User: The surface this binder covers is a mostly helical patch, with some adjoining loop, on a nucleotidyl transferase of the AbiEii/AbiGii toxin family from Alphaproteobacteria. The binder is a 70-residue minibinder.

Target: MSSTTCCPTATPFASASALCSSCPTASTRLSHRSQTASVTDLVANTFGFAEMQVVSFEDLFGGKLHAAVDRQHPRDLFDVKLLYENEGLTDALFRTFLIYVASSGRPPHELIKPSFSELDEAFVKEFEGMTVAPVSLGELKDARVRLTDDLLTRLDDSAMRFLLSLHETEPDFETIGMPQAANLPAVRWKLLNLTKLKEQNPEKHTQQRHEIENILS

Starting binder: MSIREQFLAALAEHDIDPNAILFQPIPGNIFDSRDEDGDPAPVGAFTDEDGDPWAIYVENGRVRIEELPQ

What does that patch offer?

Model: The target presents nonpolar surface at Pro185, Ala186, Trp189 and Leu197, positive charge at Arg188, Lys196 and Lys204, and polar groups at His66, Ser103 and Ser104. Every structure and binding verdict here is a prediction from a modelled interface, not a measurement. Each mutant is compared with the incumbent, the best design so far.

User: Is the interaction with the target likely to be reinforced by I3L?

Model: Yes, likely reinforced. The starting binder cannot be placed reliably on the target, whereas this mutant can, with Leu3 in its first helix just grazing target Phe47. Leucine generally suits a helix better than isoleucine does, so the benefit may lie in the binder's fold more than in so faint a contact. I3L becomes the incumbent.

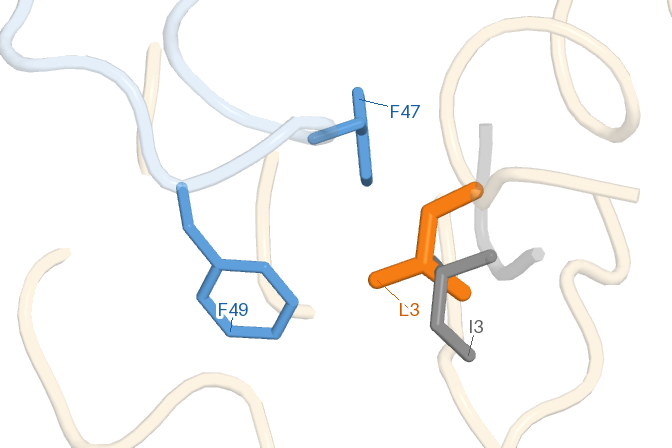
Close-up of I3L, with the old side chain in gray, the new one in orange, and target Phe47 and Phe49 in blue. Here and below, any dashes link polar atoms that lie close in one sampled model; the text counts only contacts that most of the models share.

User: I'm curious whether P42S is predicted to leave the target bound more firmly than the incumbent does.

Model: No, much less firmly in the prediction. Binder Pro42 sits in a loop against target Trp189, and with serine there the complex has no dependable arrangement. Proline stacks well on aromatic rings and stiffens loops, and a small polar serine probably gives up both advantages. Pro42 stays.

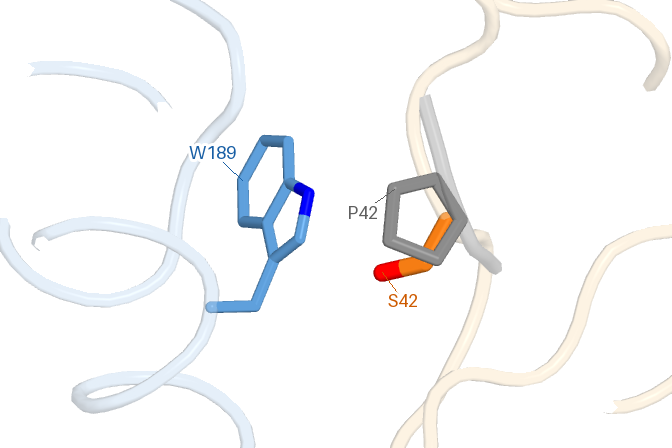
P42S, overlaid on the earlier pose, with target Trp189.

User: Assess whether the I26G mutant is likely to gain or lose affinity.

Model: It is likely to lose a great deal. Ile26, in a binder loop, rests on target Ala186 and Trp189, and the glycine mutant has no convincing placement. Removing the side chain presumably uncovers that nonpolar patch and slackens the loop. The edit is dropped.

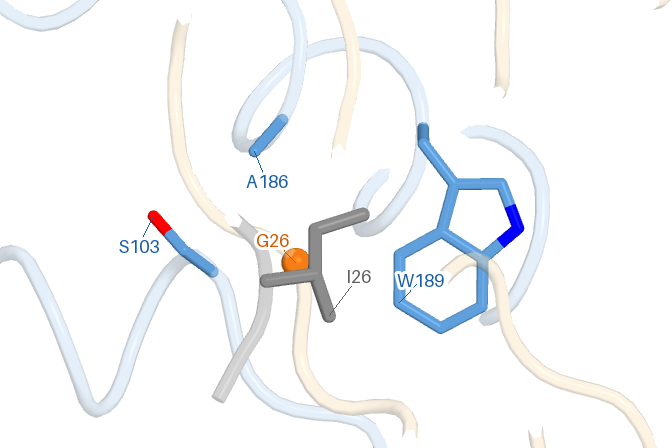
I26G, overlaid on the earlier pose, with target Ser103, Ala186 and Trp189.

User: Are D37T and P53L together likely to make the binder stickier toward the target?

Model: Yes, likely far stickier. Binder loop residue Asp37 forms a salt bridge with target Lys204, while Thr37 instead hydrogen-bonds to target Lys196 and lies against that lysine and Leu197. In the binder's third strand, Leu53 keeps proline's contact with target Pro185 and also reaches Arg188.

The binder repositions, bringing its Leu22 onto target Pro185 and its Asp35 onto target Trp189, with a hydrogen bond to Asn193. Binder Ala41 and Ala45 leave target Trp189 and Ala186, respectively. Both new side chains may exploit the nonpolar stems of the target's basic residues, though neither edit can be credited alone. Both join the incumbent.

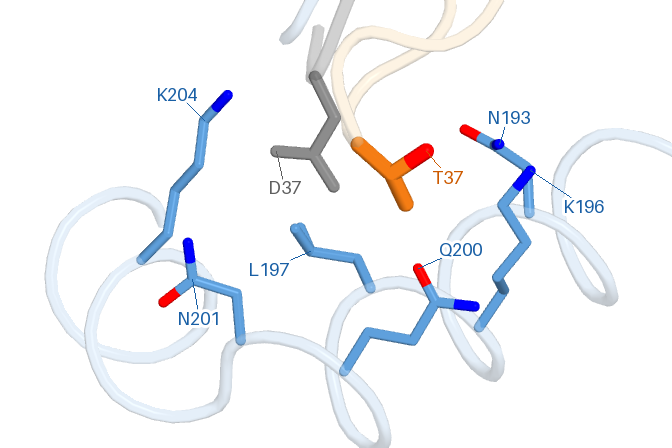
D37T with target Asn193, Lys196, Leu197 and Lys204.

User: Say what T37G with D39G is expected to do to the interaction.

Model: The pair is expected to loosen it severely. In the incumbent's loop, Thr37 holds target Lys196 and Leu197, and binder Asp39 forms a salt bridge to the same lysine. With glycines, no trustworthy complex emerges. Lost packing, lost charge pairing and a floppier loop could all contribute, and the edits cannot be separated. Neither is kept.

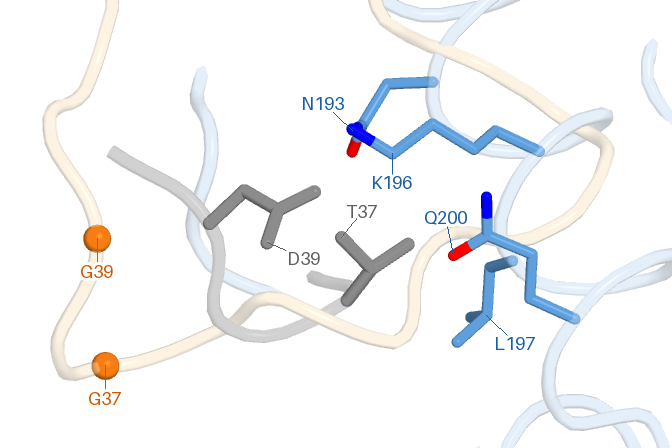
T37G and D39G, overlaid on the earlier pose, with target Lys196 and Leu197.

User: Is F7L likely to reinforce the interaction?

Model: No, it is likely left as is. Phe7, in the binder's first helix, leans on target Phe47, while Leu7 meets target Phe13. One hydrophobic contact seems to stand in for another, and the incumbent keeps Phe7.

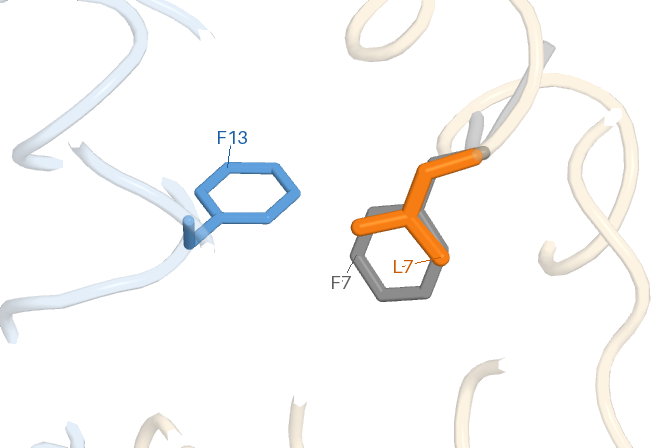
F7L with target Phe13, the old binder overlaid on the new pose.

User: Would Q24V with G51A be expected to hold the target more firmly?

Model: No, far less firmly, as modelled. Gln24, in the binder's first strand, lies along target Leu184, Pro185 and Ala186, hydrogen-bonding to Ser103 and the Ala186 backbone. Valine keeps only the packing against Pro185 and Ala186. Binder position 51, in the third strand, skims target Arg188 as either glycine or alanine.

The binder also moves, and its Asp35 and Glu36 lose their hydrogen bonds to target Asn193. The missing glutamine amide is a plausible cause, but alanine could also strain a backbone suited to glycine. The incumbent stands.

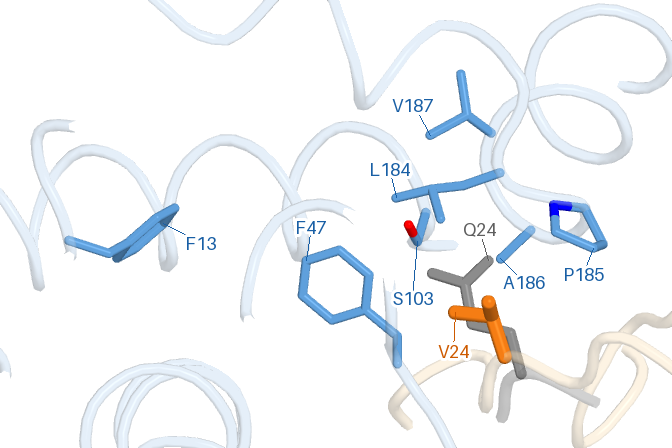
Q24V with target Ser103, Leu184, Pro185 and Ala186.

User: Is a mutant combining Q24V and P27S likely to gain or lose affinity?

Model: Likely to lose it, by a wide margin. Binder Val24 covers target Leu184, Pro185 and Ala186 but lacks glutamine's hydrogen bonds. Binder loop residue Pro27 nestles against target His66, Ser103 and Ser104, whereas serine only brushes His66 and Asp70.

In the shifted complex, binder Pro25, Ile26 and Gly28 gain contacts with target Tyr100, Ser104 and Asp70, respectively, but the bonds to target Asn193 vanish again. Suspicion falls on Q24V, though it never appears alone. Both edits are discarded.

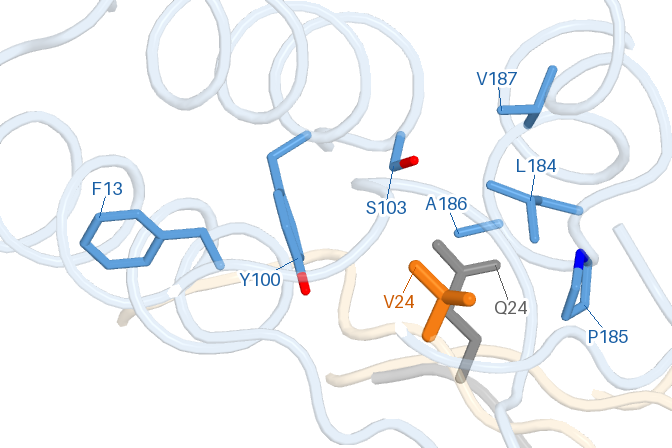
Q24V with target Tyr100, Ser103, Pro185 and Ala186.

User: Is P18A likely to make the binder stickier?

Model: No, likely unchanged. Pro18, in a binder loop, makes only glancing contact with target Phe49, and alanine has no lasting partner. There seems to be little to lose here, and the incumbent remains.

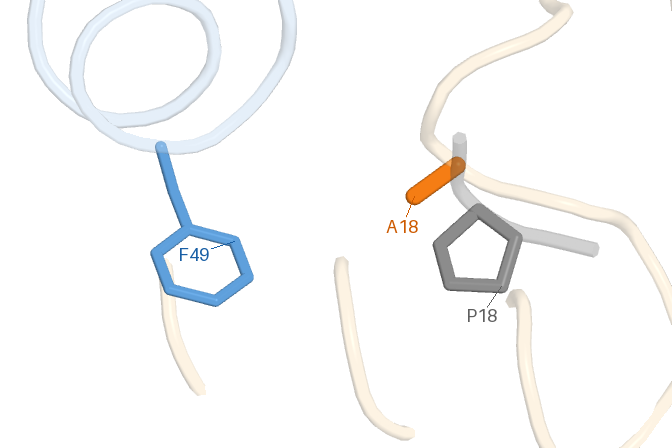
P18A with target Phe49.

User: Say what E36W does to the predicted interaction.

Model: It loosens the predicted interaction drastically. Binder loop residue Glu36 touches target Pro107, pairs with Lys190, and hydrogen-bonds through its backbone to Asn193 and Lys204. The tryptophan mutant cannot be positioned with any certainty. A bulky neutral ring probably fits this lysine-rich area much less well than a carboxylate, and Glu36 is retained.

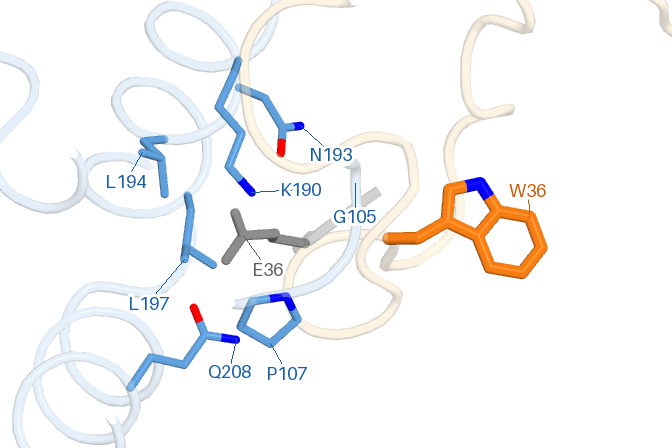
E36W, overlaid on the earlier pose, with target Pro107, Lys190 and Asn193.

User: Is the interaction likely to be reinforced by P27V?

Model: No, likely undermined, and badly. Binder Val27 keeps proline's contacts with target His66 and Ser104, adds Tyr100, and makes backbone hydrogen bonds to Ser103, Ser104 and Gly105. The binder shifts, also picking up target Thr46 and Phe49, while its Asp35 leaves target Trp189 and Asn193. The local contacts do not explain the drop; losing proline's rigidity may matter. Pro27 stays.

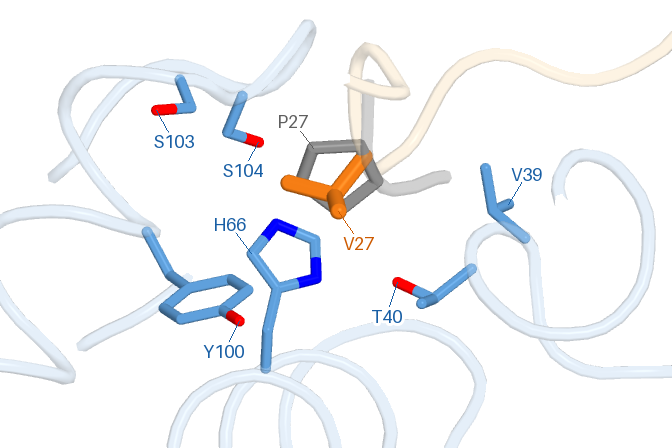
P27V with target His66, Tyr100, Ser103 and Ser104.

User: I wonder whether F31P leaves the target bound more firmly in the model.

Model: Yes, more firmly, as computed. Neither phenylalanine nor proline at this binder loop position keeps in touch with the target, so the effect looks indirect. The binder resettles, with its Pro27 backbone hydrogen-bonding to target Ser104 and Gly105 and its Glu36 lying against target Lys204. Proline may preorganize the loop for that arrangement.

Binder Asp35 leaves target Trp189 and Asn193 here too, so those contacts appear dispensable and are a doubtful explanation for the earlier losses. F31P is carried forward.

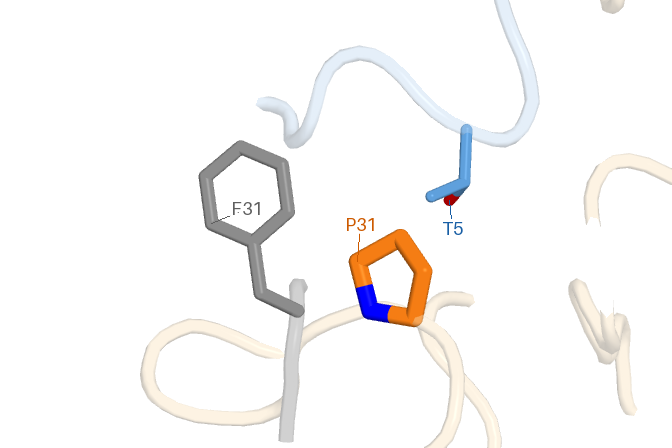
F31P with target Thr5, the old binder overlaid on the new pose.

User: Assess whether F46Y is likely to gain or lose affinity.

Model: Likely neither; affinity probably holds. In the binder's second strand, either ring only skims target Pro185, so the added hydroxyl seems to have little to do. As the pose changes, binder Pro25 meets target Thr40 and binder Gln70 hydrogen-bonds to target Arg188, while binder Glu36 leaves target Leu197. The incumbent is unchanged.

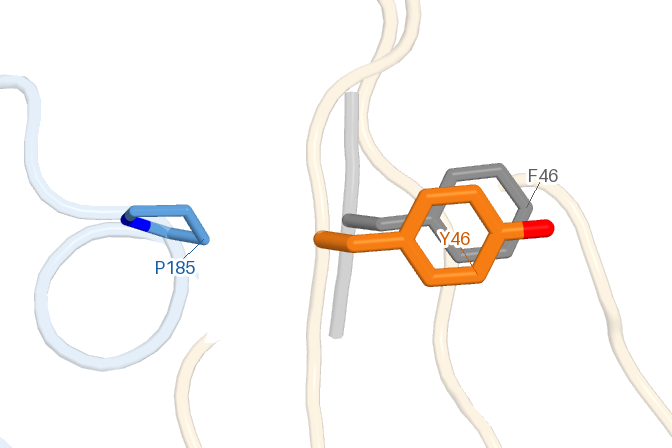
F46Y with target Pro185.

User: Are L3H and P27M together likely to make the binder stickier?

Model: No, likely about as sticky. Binder Leu3 has no persistent target contact in this incumbent, and histidine just reaches target Thr46 and Phe47. With the binder shifted, its Met27 extends across target Thr40, Gly63, His66, Tyr100 and Ser104, keeping the backbone bonds to Ser104 and Gly105 and adding one to Ser103.

Proline is therefore replaceable at binder position 27 in this setting. Methionine's reach may offset the lost rigidity, but His3 and Pro31 in the binder confound any comparison with valine. Neither edit is adopted.

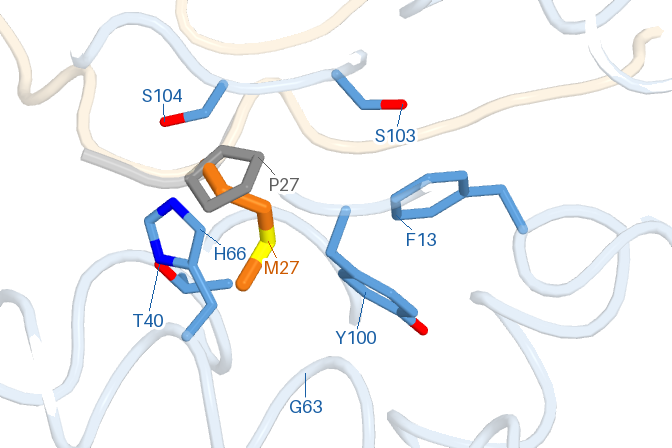
P27M with target Thr40, Gly63, His66, Tyr100 and Ser104.

User: What is F46M predicted to do to the interaction?

Model: Nothing notable; the interaction is predicted to hold. Binder Met46, like phenylalanine, sits at the fringe of target Pro185. The binder moves and its Glu36 slips off target Leu197 at no evident cost. The incumbent keeps Phe46.

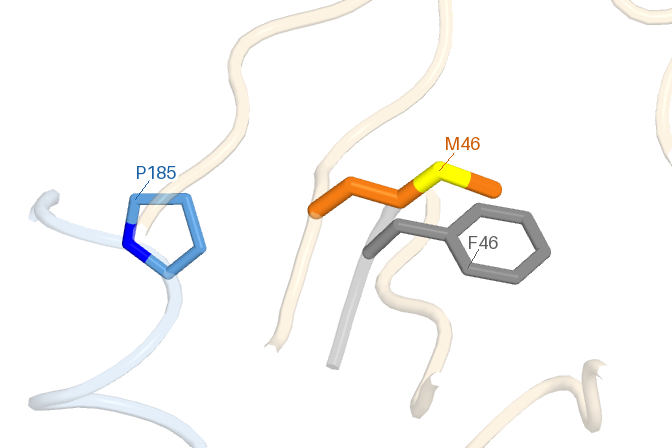
F46M with target Pro185.

User: Is L8I likely to reinforce the interaction?

Model: No, it likely stays as it is. Neither side chain at this spot in the binder's first helix engages the target consistently, and the swap is conservative. A change in pose brings binder Gln24 against target Phe13 and lets binder Gln70 bond to target Arg188, without clear benefit. The edit is left out.

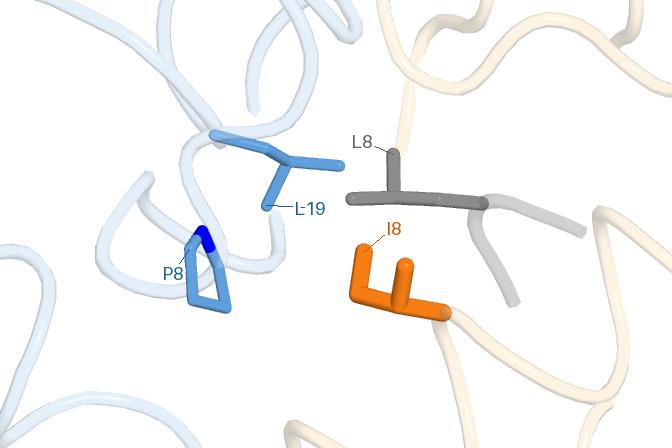
L8I with target Pro8 and Leu19.

User: Is N19D with L22D predicted to leave the target bound more firmly?

Model: No, about as firmly in the prediction. Binder loop position 19 has no regular target partner either way, and Asp22 in the binder's first strand rests on target Pro185 as leucine does. Binder Pro25 and Gln70 gain target Thr40 and Arg188, respectively, while binder Glu36 loses target Leu197. Position 22 apparently need not be hydrophobic. The incumbent stands.

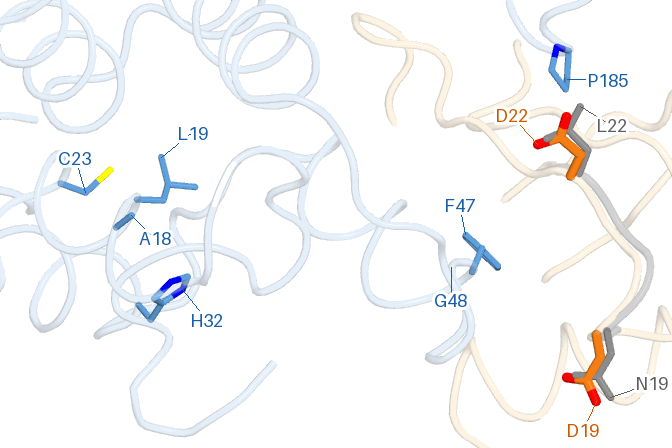
N19D and L22D with target Phe47, Gly48 and Pro185.

User: Which design comes out best, and what does this target want from a binder?

Model: The best carries I3L, F31P, D37T and P53L. It has a confidently modelled interface and is predicted to bind far better than the start.

Its sequence is: MSLREQFLAALAEHDIDPNAILFQPIPGNIPDSRDETGDPAPVGAFTDEDGDLWAIYVENGRVRIEELPQ

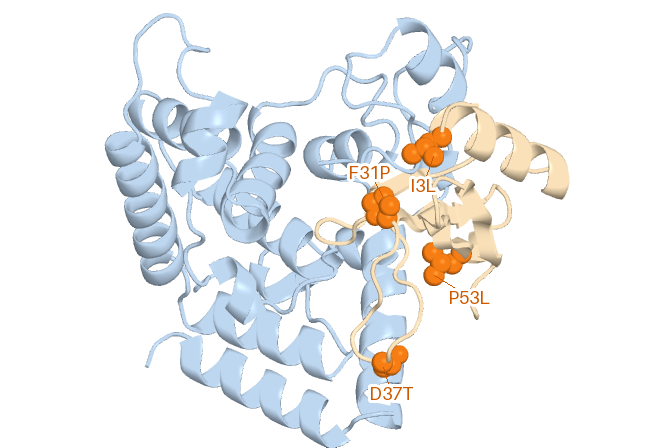
The whole final complex, with the target in pale blue, the binder in pale orange, and side chains that differ from the start as orange spheres.

The predictions favor nonpolar cover for target Trp189, supplied by binder Ile26 and Pro42. Around target Pro185 they favor binder Gln24, which both packs and hydrogen-bonds, and the aliphatic Leu53. Facing target Lys196, Leu197 and Lys204, they favor an acidic binder loop holding Asp35, Glu36 and Asp39, with Thr37 providing packing. The evidence for binder positions 24, 37, 39 and 53 comes from paired edits, and that for Asp35 from contacts alone.

Binder Pro27 suits the area around target His66 and Ser104, with methionine a possible alternative, while binder Leu3 and Pro31 seem to help through shape. Binder positions 7, 8, 18, 19, 22 and 46 tolerate the substitutions tried without improving. The predictions argue against replacing the binder's contacting loop residues with glycine, and against serine at 42, tryptophan at 36, valine at 27 and probably valine at 24.